# Tuning a nanobody against an FeS cluster biogenesis protein

The target is an FeS cluster biogenesis domain-containing protein from Thermoactinomycetaceae: MNIQVSELALAKMKWLIWQEQSTAPLVFRVISLTSGCGAPTFALEMTEPTPAFHTKRIDGVLFAWLPQDAKWMDGLVIDLNRENGKFSIYHPHPSFMSSCPFE

The starting binder is a 121-residue nanobody: QVQLQESGGGLVQPGGSLRLSCAASGFTFSSYEMSWVRQAPGKGLEVVSDINPDGSSTYYADSVRGRFTISRDNAKNTLYLQMNSLKPEDTAVYYCAKGEGGGNFYFISYRGPGTQVTVSS

Co-folded model of the target and the binder:
């Protein structure tokens, strides 16, 4: 499982974990959503782990996925937009991620 | 401490309506984008709708556009989802979510426990 996470995205994730002040460990989970024509839609969720999750730690941040999601998660890039401070998630090889005949 | 509590779910016949509410506390509600997400039995999460902090911009999934209306009352710290013309396909647990929306990406920092909506004759 190879997920590329930028330094800025990791910094925001660490800040979000710290801000929650949770006594339980927190993981970041990427969820593929139904999309129309265009780029795939993703959700990033900060949540508590369940036994069903596979996990990987990147620079102290714990990432999680369900086994059925592994094939589309490999190669994902998680970045942070410097201008608005929001996360962005994309796949560098989007051809298998498209739900539209052509875009 | 962030808390989100959904209510208003239940059993309804096809063609019926329900209004979901989400009571929020533990954060500055008016400063955050809010979303409704749902999970149908045996399926993954779907973002149904989201709304920006002042309520001036909304998003709807194609599956619900024209039938559902998201709104918020920042004075009452409450998020709403008006669901009309309900179909059996709308059967799901509906969650209120705090996060950031925008186009083809959503961040969810907290999700409530959910309320069950069942559309069946």
């Amino acid at each position: 499982m190879n997920i590329q996470v930028s330094e800025l995205a990791l910094a925001k994730m660490k800040w979000l974990i710290w801000q929650e002040q949770s006594t339980a460990p927190l993981v970041f989970r990427v969820i593929s959503l139904t999309s129309g024509c265009g780029a795939p839609t993703f959700a990033l969720e900060m949540t508590e782990p369940t036994p069903a999750f596979h996990t990987k730690r990147i620079d102290g941040v714990l990432f999680a996925w369900l086994p059925q999601d592994a094939k589309w998660m490999d190669g994902l890039v998680i970045d942070l937009n410097r201008e608005n401070g929001k996360f962005s998630i994309y796949h560098p090889h989007p051809s298998f991620m498209s739900s539209c005949p052509f875009e | 401490q962030v808390q989100l509590q959904e209510s208003g779910g239940g059993l309804v016949q096809p063609g019926g309506s329900l209004r979901l509410s989400c009571a929020a506390s533990g954060f500055t509600f008016s400063s955050y984008e809010m979303s409704w997400v749902r999970q149908a039995p045996g399926k993954g999460l779907e973002v149904v709708s989201d709304i920006n902090p002042d309520g001036s911009s909304t998003y709807y999934a194609d599956s619900v556009r024209g039938r559902f209306t998201i709104s918020r009352d920042n004075a009452k710290n409450t998020l709403y989802l008006q669901m009309n013309s309900l179909k059996p396909e709308d059967t799901a647990v509906y969650y209120c979510a705090k996060g950031e929306g925008g186009g083809n990406f959503y961040f969810i920092s907290y999700r409530g426990p959910g309320t069950q909506v069942t559309v069946s004759s």

The site centers on the target's strands around Phe42 to Met46 and Lys86 to Ile89, flanked by helical residues including Lys12 and Leu16. The nanobody meets it mostly through its third binding loop, CDR3. Numbering runs sequentially along each chain, not by an antibody scheme.

All structures and outcomes here come from computational prediction, not measurement.

## G101R

The binder's Gly101, in CDR3, makes a backbone hydrogen bond to target Lys86. Would the G101R variant bind more weakly than the starting design, or more strongly? More strongly, the prediction says, so it becomes the current lead.

Arg101 only grazes target Lys86, binder Asn104 loses a backbone bond to target Phe42, and binder Arg111 ends up near the target's like-charged Arg29. These contacts don't explain the gain.

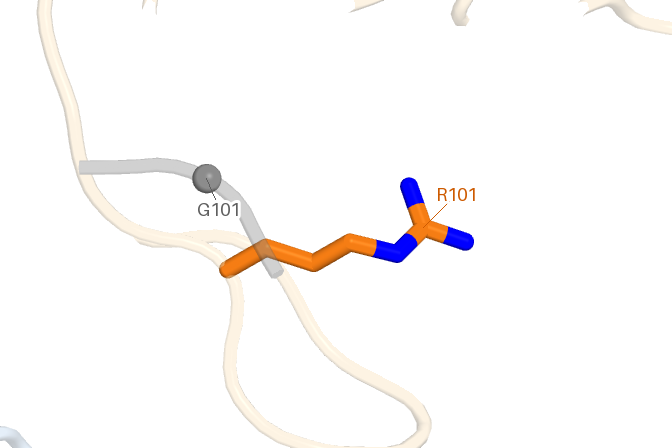
G101R, with the old side chain gray and the new one orange; target residues, blue in close-ups, are too distant to appear here. Here and below, any dashes link polar atoms that lie close in one sampled model; some don't hold up in repeat predictions, and the text doesn't count them.

## Y106H

Binder Tyr106 pairs its backbone with target Phe42 and Leu44. What would you expect from histidine here? Weaker predicted binding.

The variant cannot be placed reliably on the target. Histidine has the same backbone groups, so its smaller, more polar ring is the likely problem.

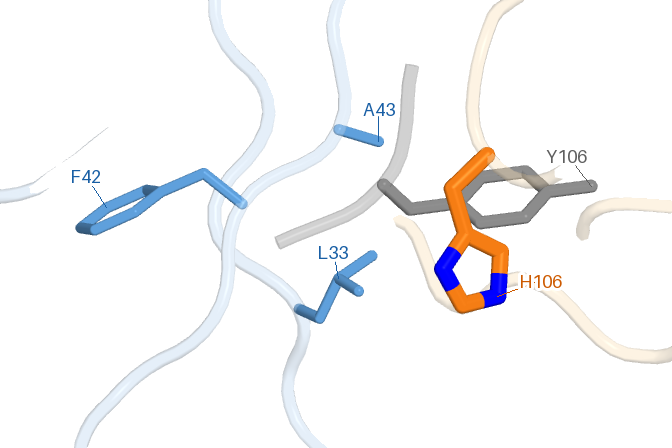
Y106H beside target Leu33, Phe42 and Ala43.

## F107D

Binder Phe107 nestles among target Leu16, Phe28, Leu44 and Phe87. Should we expect F107D to leave binding intact, or change it? The model predicts a large change for the worse.

No dependable arrangement emerges, probably because burying a charge among greasy side chains is costly.

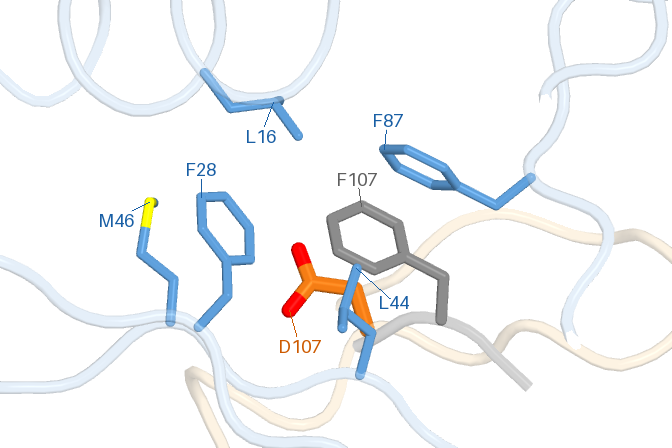
F107D among target Leu16, Phe28, Leu44, Met46 and Phe87.

## S109V

Binder Ser109, late in CDR3, just brushes target Met46. S109V: keep or toss? Toss; predicted binding worsens.

Valine skims target Leu44 and Met46. Nearby, binder Ile108 trades target Glu45 for Ala43, while binder Tyr106 and Tyr110 gain contacts. The extra bulk may nudge the loop out of its preferred fit.

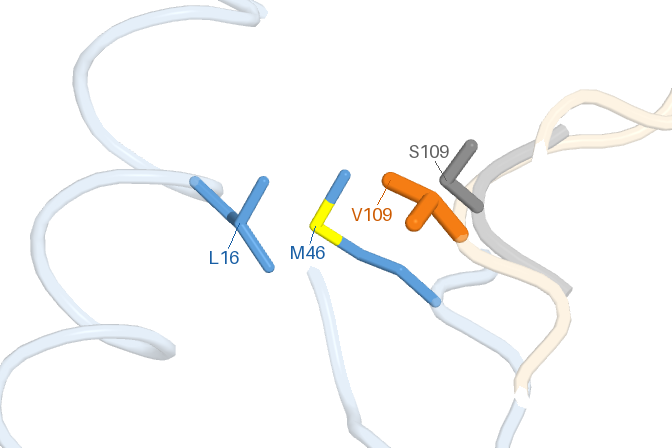
S109V near target Leu16 and Met46.

## E100Q

Binder Glu100, in CDR3, forms a salt bridge with target Lys12, leans on Lys86 and hydrogen-bonds to the backbone of Phe87. Would E100Q bind more weakly than the current lead, or more strongly? More weakly, by the model's estimate.

Glutamine holds no lasting contact with the target. It is nearly the same shape as glutamate, which suggests that the charge matters.

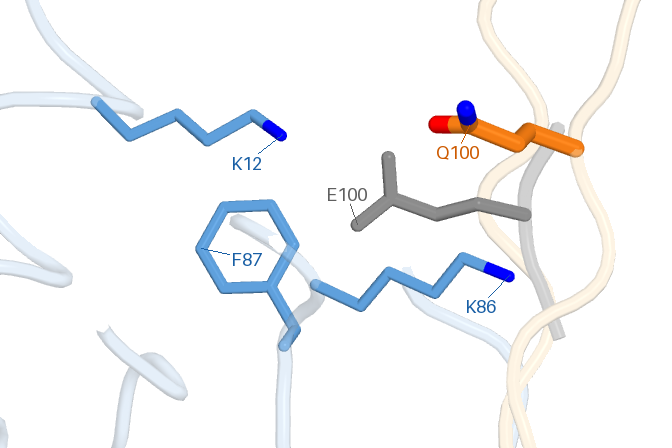
E100Q with target Lys12, Lys86 and Phe87.

## F107P

Binder Phe107 occupies the hydrophobic patch around target Leu16 and Phe87. What would you expect from proline? Much weaker computed binding.

The model finds no trustworthy placement. Proline probably cannot reach into the patch, and it may distort the backbone pairing on either side.

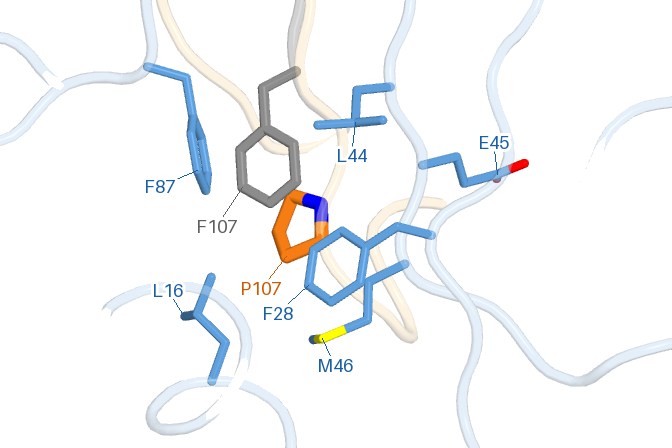
F107P laid onto the earlier design's pose, with target Leu16, Phe28, Leu44 and Phe87.

## E100K

Binder Glu100 touches both Lys12 and Lys86 of the target. Should E100K leave binding intact, or change it? It is predicted to make binding far worse.

The binding geometry becomes uncertain. A positive charge beside two lysines likely adds repulsion to the loss of the salt bridge.

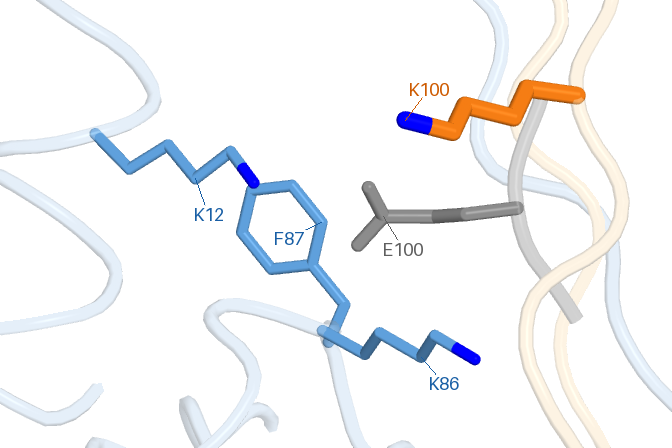
E100K beside target Lys12, Lys86 and Phe87.

## I108H

Binder Ile108 makes backbone hydrogen bonds with target Leu44 and Met46 and rests against Glu45. I108H: keep or toss? Toss; modelled binding falls sharply.

No convincing complex is predicted. Isoleucine favors an extended backbone, and histidine may support this strand-like pairing less well.

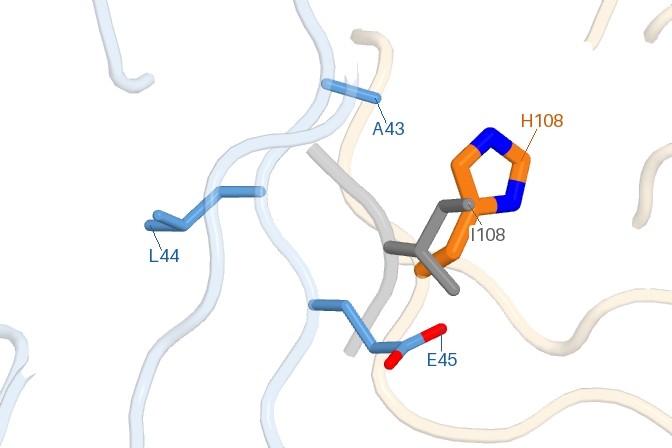
I108H alongside target Ala43, Leu44 and Glu45.

## F105M

Binder Phe105, in CDR3, lies against target Phe42, Phe87, Ser88 and Ile89. Would F105M weaken binding or strengthen it? Strengthen it greatly, in the prediction. The current lead is now G101R+F105M.

Methionine keeps those partners and adds target Leu44. Its flexible, nonpolar chain plausibly fits between the strands better than a rigid ring.

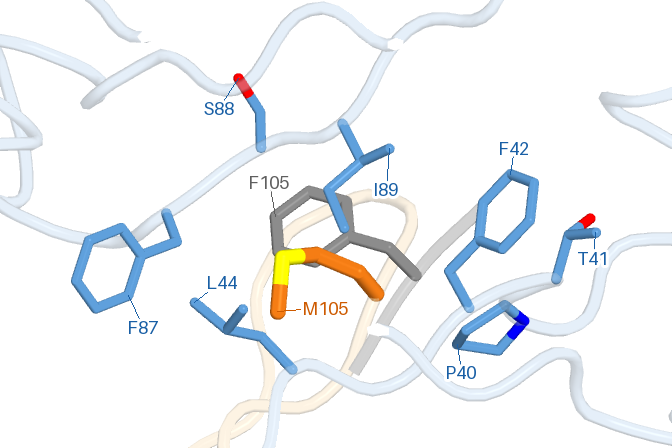
F105M among target Phe42, Leu44, Phe87, Ser88 and Ile89.

## S109L

Binder Ser109 still makes only glancing contact with target Met46. What would you expect from leucine? A large drop in predicted binding.

Leucine does settle against Met46, and binder Ile108 gains target Ala43, but the binder's framework Leu45 loses target Leu33. As with valine, added bulk may shift how the nanobody sits.

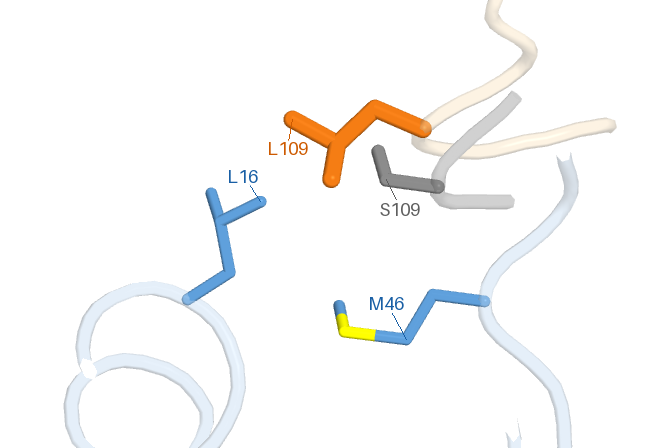
S109L near target Leu16 and Met46.

## N104P

Binder Asn104, in CDR3, hydrogen-bonds to the backbone of target Ile89. Should we expect N104P to preserve binding, or alter it? Computed binding gets much worse.

The variant's position is unresolved. Proline cannot supply asparagine's hydrogen bond and also constrains the loop; either could be responsible.

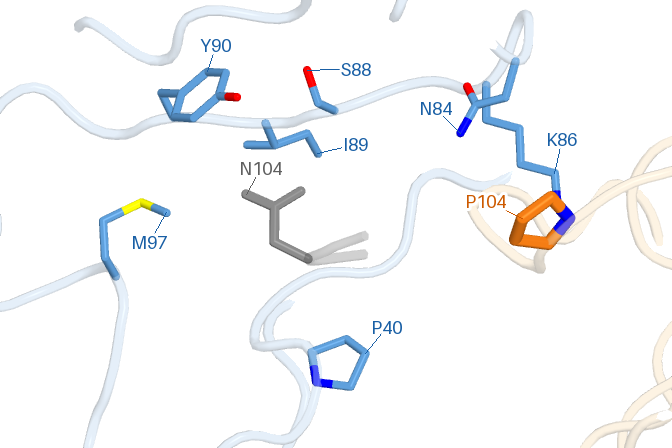
N104P laid onto the earlier design's pose, with target Pro40, Lys86, Ser88 and Ile89.

## Y106F

Besides its backbone pairing, binder Tyr106 now touches target Pro40. Y106F: keep or toss? Either; predicted binding is about the same, and the current lead retains tyrosine.

Phenylalanine preserves the pairing and touches target Leu33, while binder Leu45 and Arg101 lose their contacts with target Leu33 and Pro40, respectively. The hydroxyl appears dispensable.

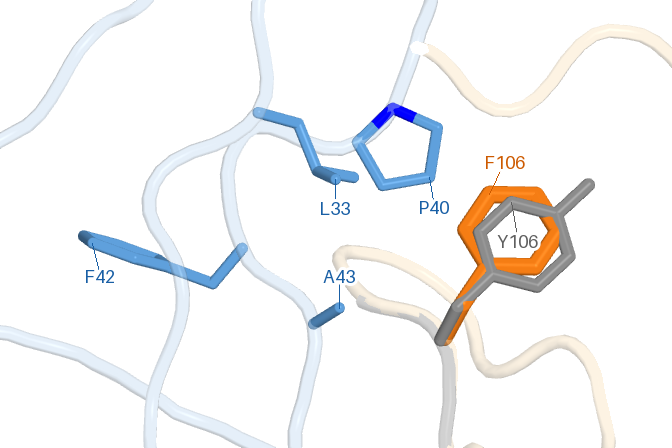
Y106F with target Leu33, Pro40, Phe42 and Ala43.

## E33R

Binder Glu33, in CDR1, forms a salt bridge with target Lys86. Would E33R bind more weakly or more strongly? Far more weakly, according to the model.

It yields no reliable docking, likely because attraction to the lysine turns into repulsion.

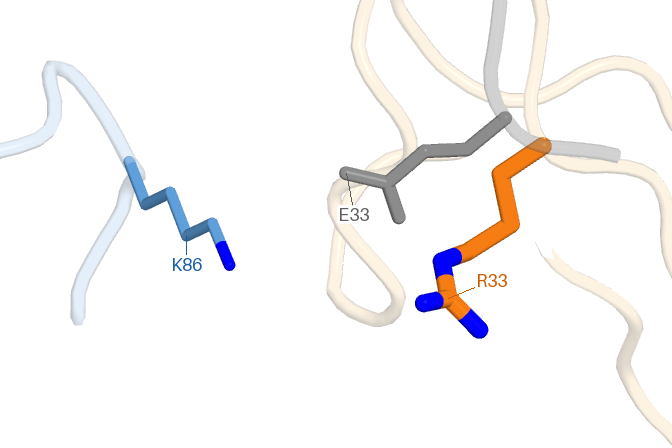
E33R near target Lys86.

## Y106D

Binder Tyr106 sits against target Pro40 and pairs with Phe42 and Leu44. What would you expect from aspartate? Much weaker binding is predicted.

The model cannot settle on a complex. Together with histidine and phenylalanine, this suggests the position needs a large, mostly nonpolar ring.

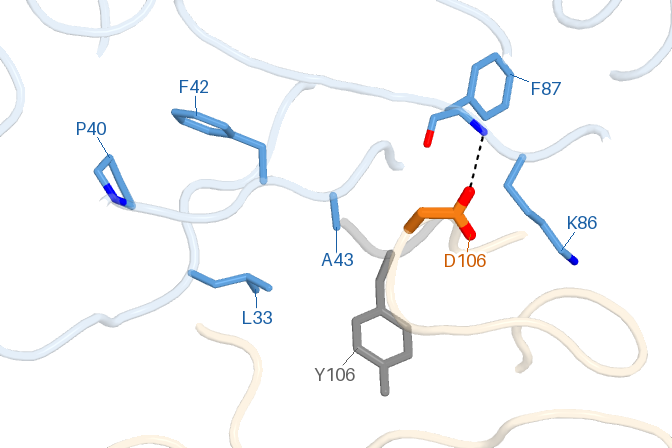
Y106D with target Leu33, Pro40, Phe42 and Ala43.

## M105Q

Binder Met105 contacts target Phe42, Leu44, Phe87, Ser88 and Ile89. Should M105Q leave binding intact, or change it? The expected change is for the worse.

Glutamine touches target Phe42 and Ile89 and hydrogen-bonds to their backbones, but gives up the other partners. Binder Arg101 and Asn104 also lose contacts. The new polar bonds apparently don't repay the lost hydrophobic burial.

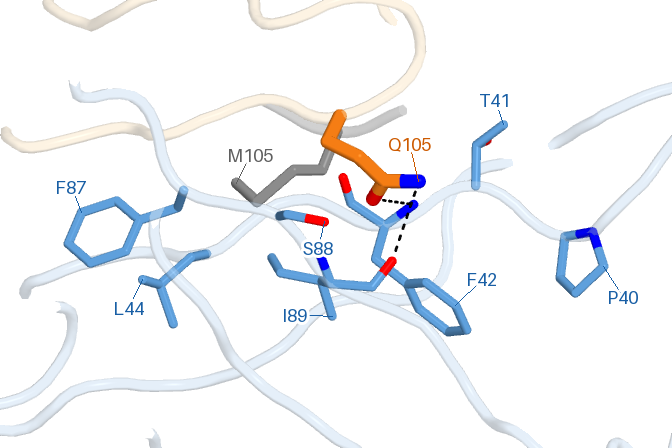
M105Q among target Phe42, Leu44, Phe87 and Ile89.

## M105E

Binder Met105 spans the largely nonpolar surface between target Phe42 and Phe87. M105E: keep or toss? Toss; computed binding weakens.

Glutamate retains only target Ile89, and binder Arg101 and Asn104 again lose contacts. A charged group seems poorly suited to this spot too.

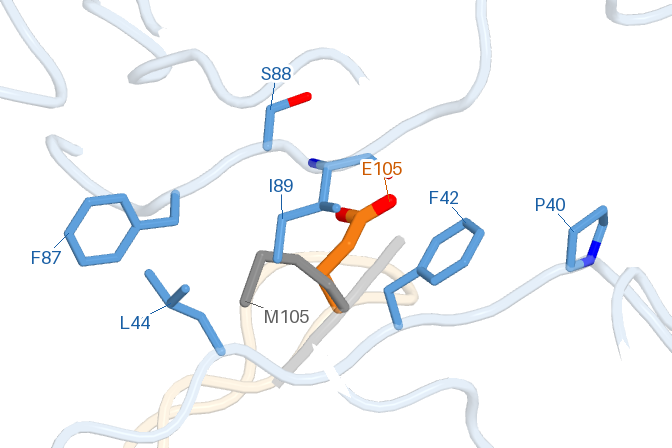
M105E among target Phe42, Leu44, Phe87 and Ile89.

## I108L

Binder Ile108 lies against target Glu45, between its backbone partners Leu44 and Met46. Would its isomer leucine bind more weakly or more strongly? More weakly, the prediction says.

The backbone bonds survive, but the side chain meets target Ala43 instead of Glu45. Isoleucine's branching close to the backbone may suit this extended stretch better.

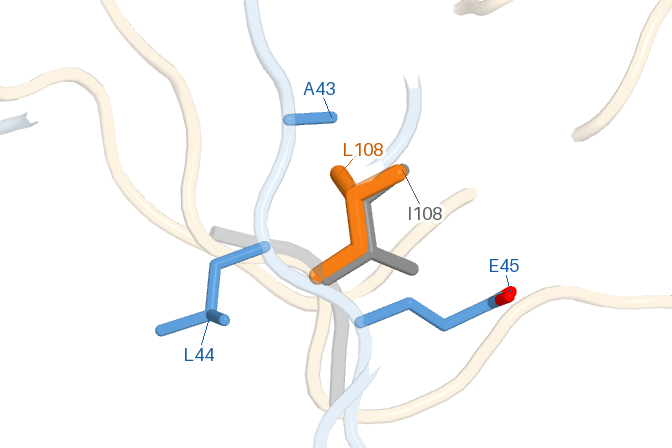
I108L alongside target Ala43, Leu44 and Glu45.

## F107L

Binder Phe107 now touches target Leu16, Phe28, Leu44, Met46 and Phe87. What would you expect from leucine? Stronger predicted binding, so this replacement joins the current lead.

Leucine keeps target Leu16, Leu44 and Phe87. Binder Val2 reaches target Glu20, binder Asn104 pairs with target Thr41, and binder Met105 adds target Ala43, although binder Gly44 loses a bond to target Thr34. A smaller side chain that still reaches the hydrophobic patch may let its neighbors settle closer.

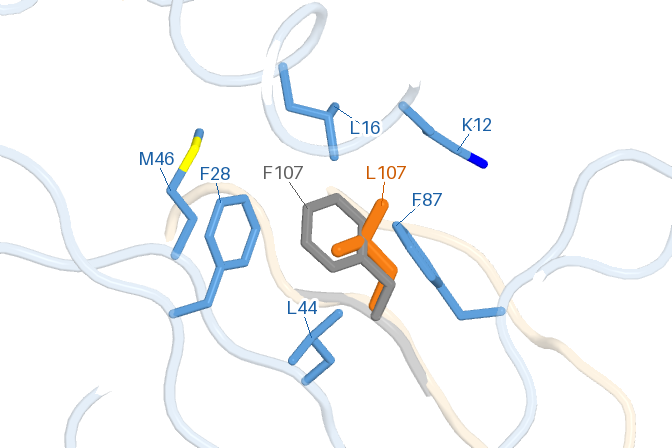
F107L among target Leu16, Phe28, Leu44, Met46 and Phe87.

## E100K alongside F105M+F107L

In the current lead, binder Glu100 still forms its salt bridge with target Lys12. Should E100K leave binding intact in this setting, or change it? Predicted binding is again far worse.

Lysine finds no stable partner. The salt bridge from binder Glu33 to target Lys86 also disappears, as do contacts from binder Val2 and Tyr32 to target Glu20 and Gln19. Repulsion probably unsettles this whole side of the interface.

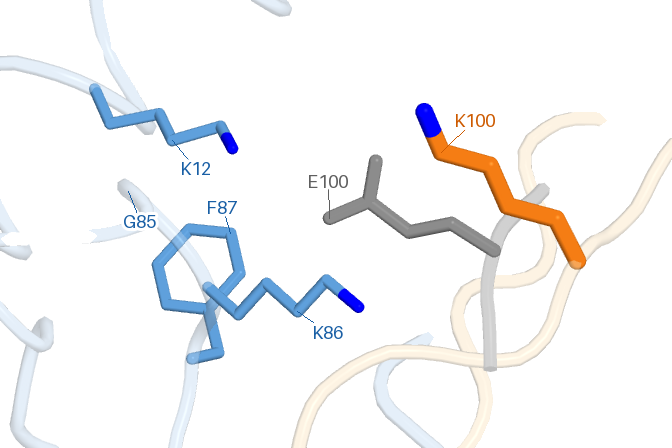
E100K with target Lys12, Gly85, Lys86 and Phe87.

## G101R+F105M+F107L and what the target wants

The best design overall carries G101R+F105M+F107L. Its interface is modelled with confidence, and it is predicted to bind far better than the start.

Its sequence is: QVQLQESGGGLVQPGGSLRLSCAASGFTFSSYEMSWVRQAPGKGLEVVSDINPDGSSTYYADSVRGRFTISRDNAKNTLYLQMNSLKPEDTAVYYCAKGERGGNMYLISYRGPGTQVTVSS

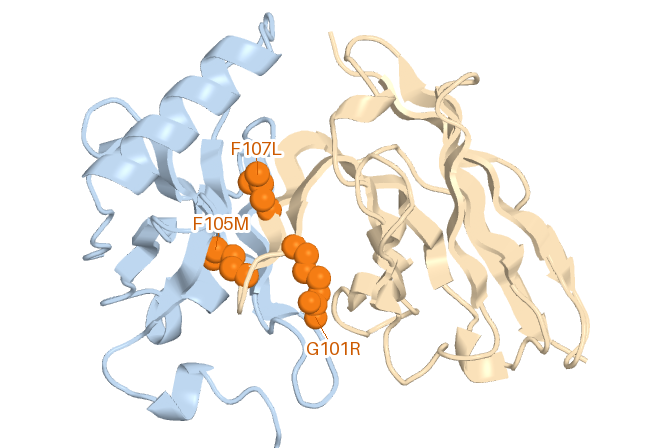
The whole final complex, with the target pale blue, the binder pale orange and the G101R+F105M+F107L side chains as orange spheres.

The predictions favor a CDR3 that runs along the target's strand, with binder residues 106 and 108 bonded to the backbone of target Phe42, Leu44 and Met46. Tyrosine or phenylalanine serves at 106, and isoleucine beats leucine and histidine at 108. Binder positions 105 and 107 cover the hydrophobic surface around target Leu44 and Phe87, where methionine and leucine, respectively, outperform phenylalanine.

Around that core, the predictions favor glutamates at binder positions 33 and 100, facing target Lys86 and Lys12. They also prefer arginine to glycine at binder position 101, for unclear reasons.

In the binder, they argue against positive charge at 33 or 100, neutralizing 100, polar or charged replacements at 105 through 107, proline at 104 or 107, and bulkier nonpolar residues in place of Ser109.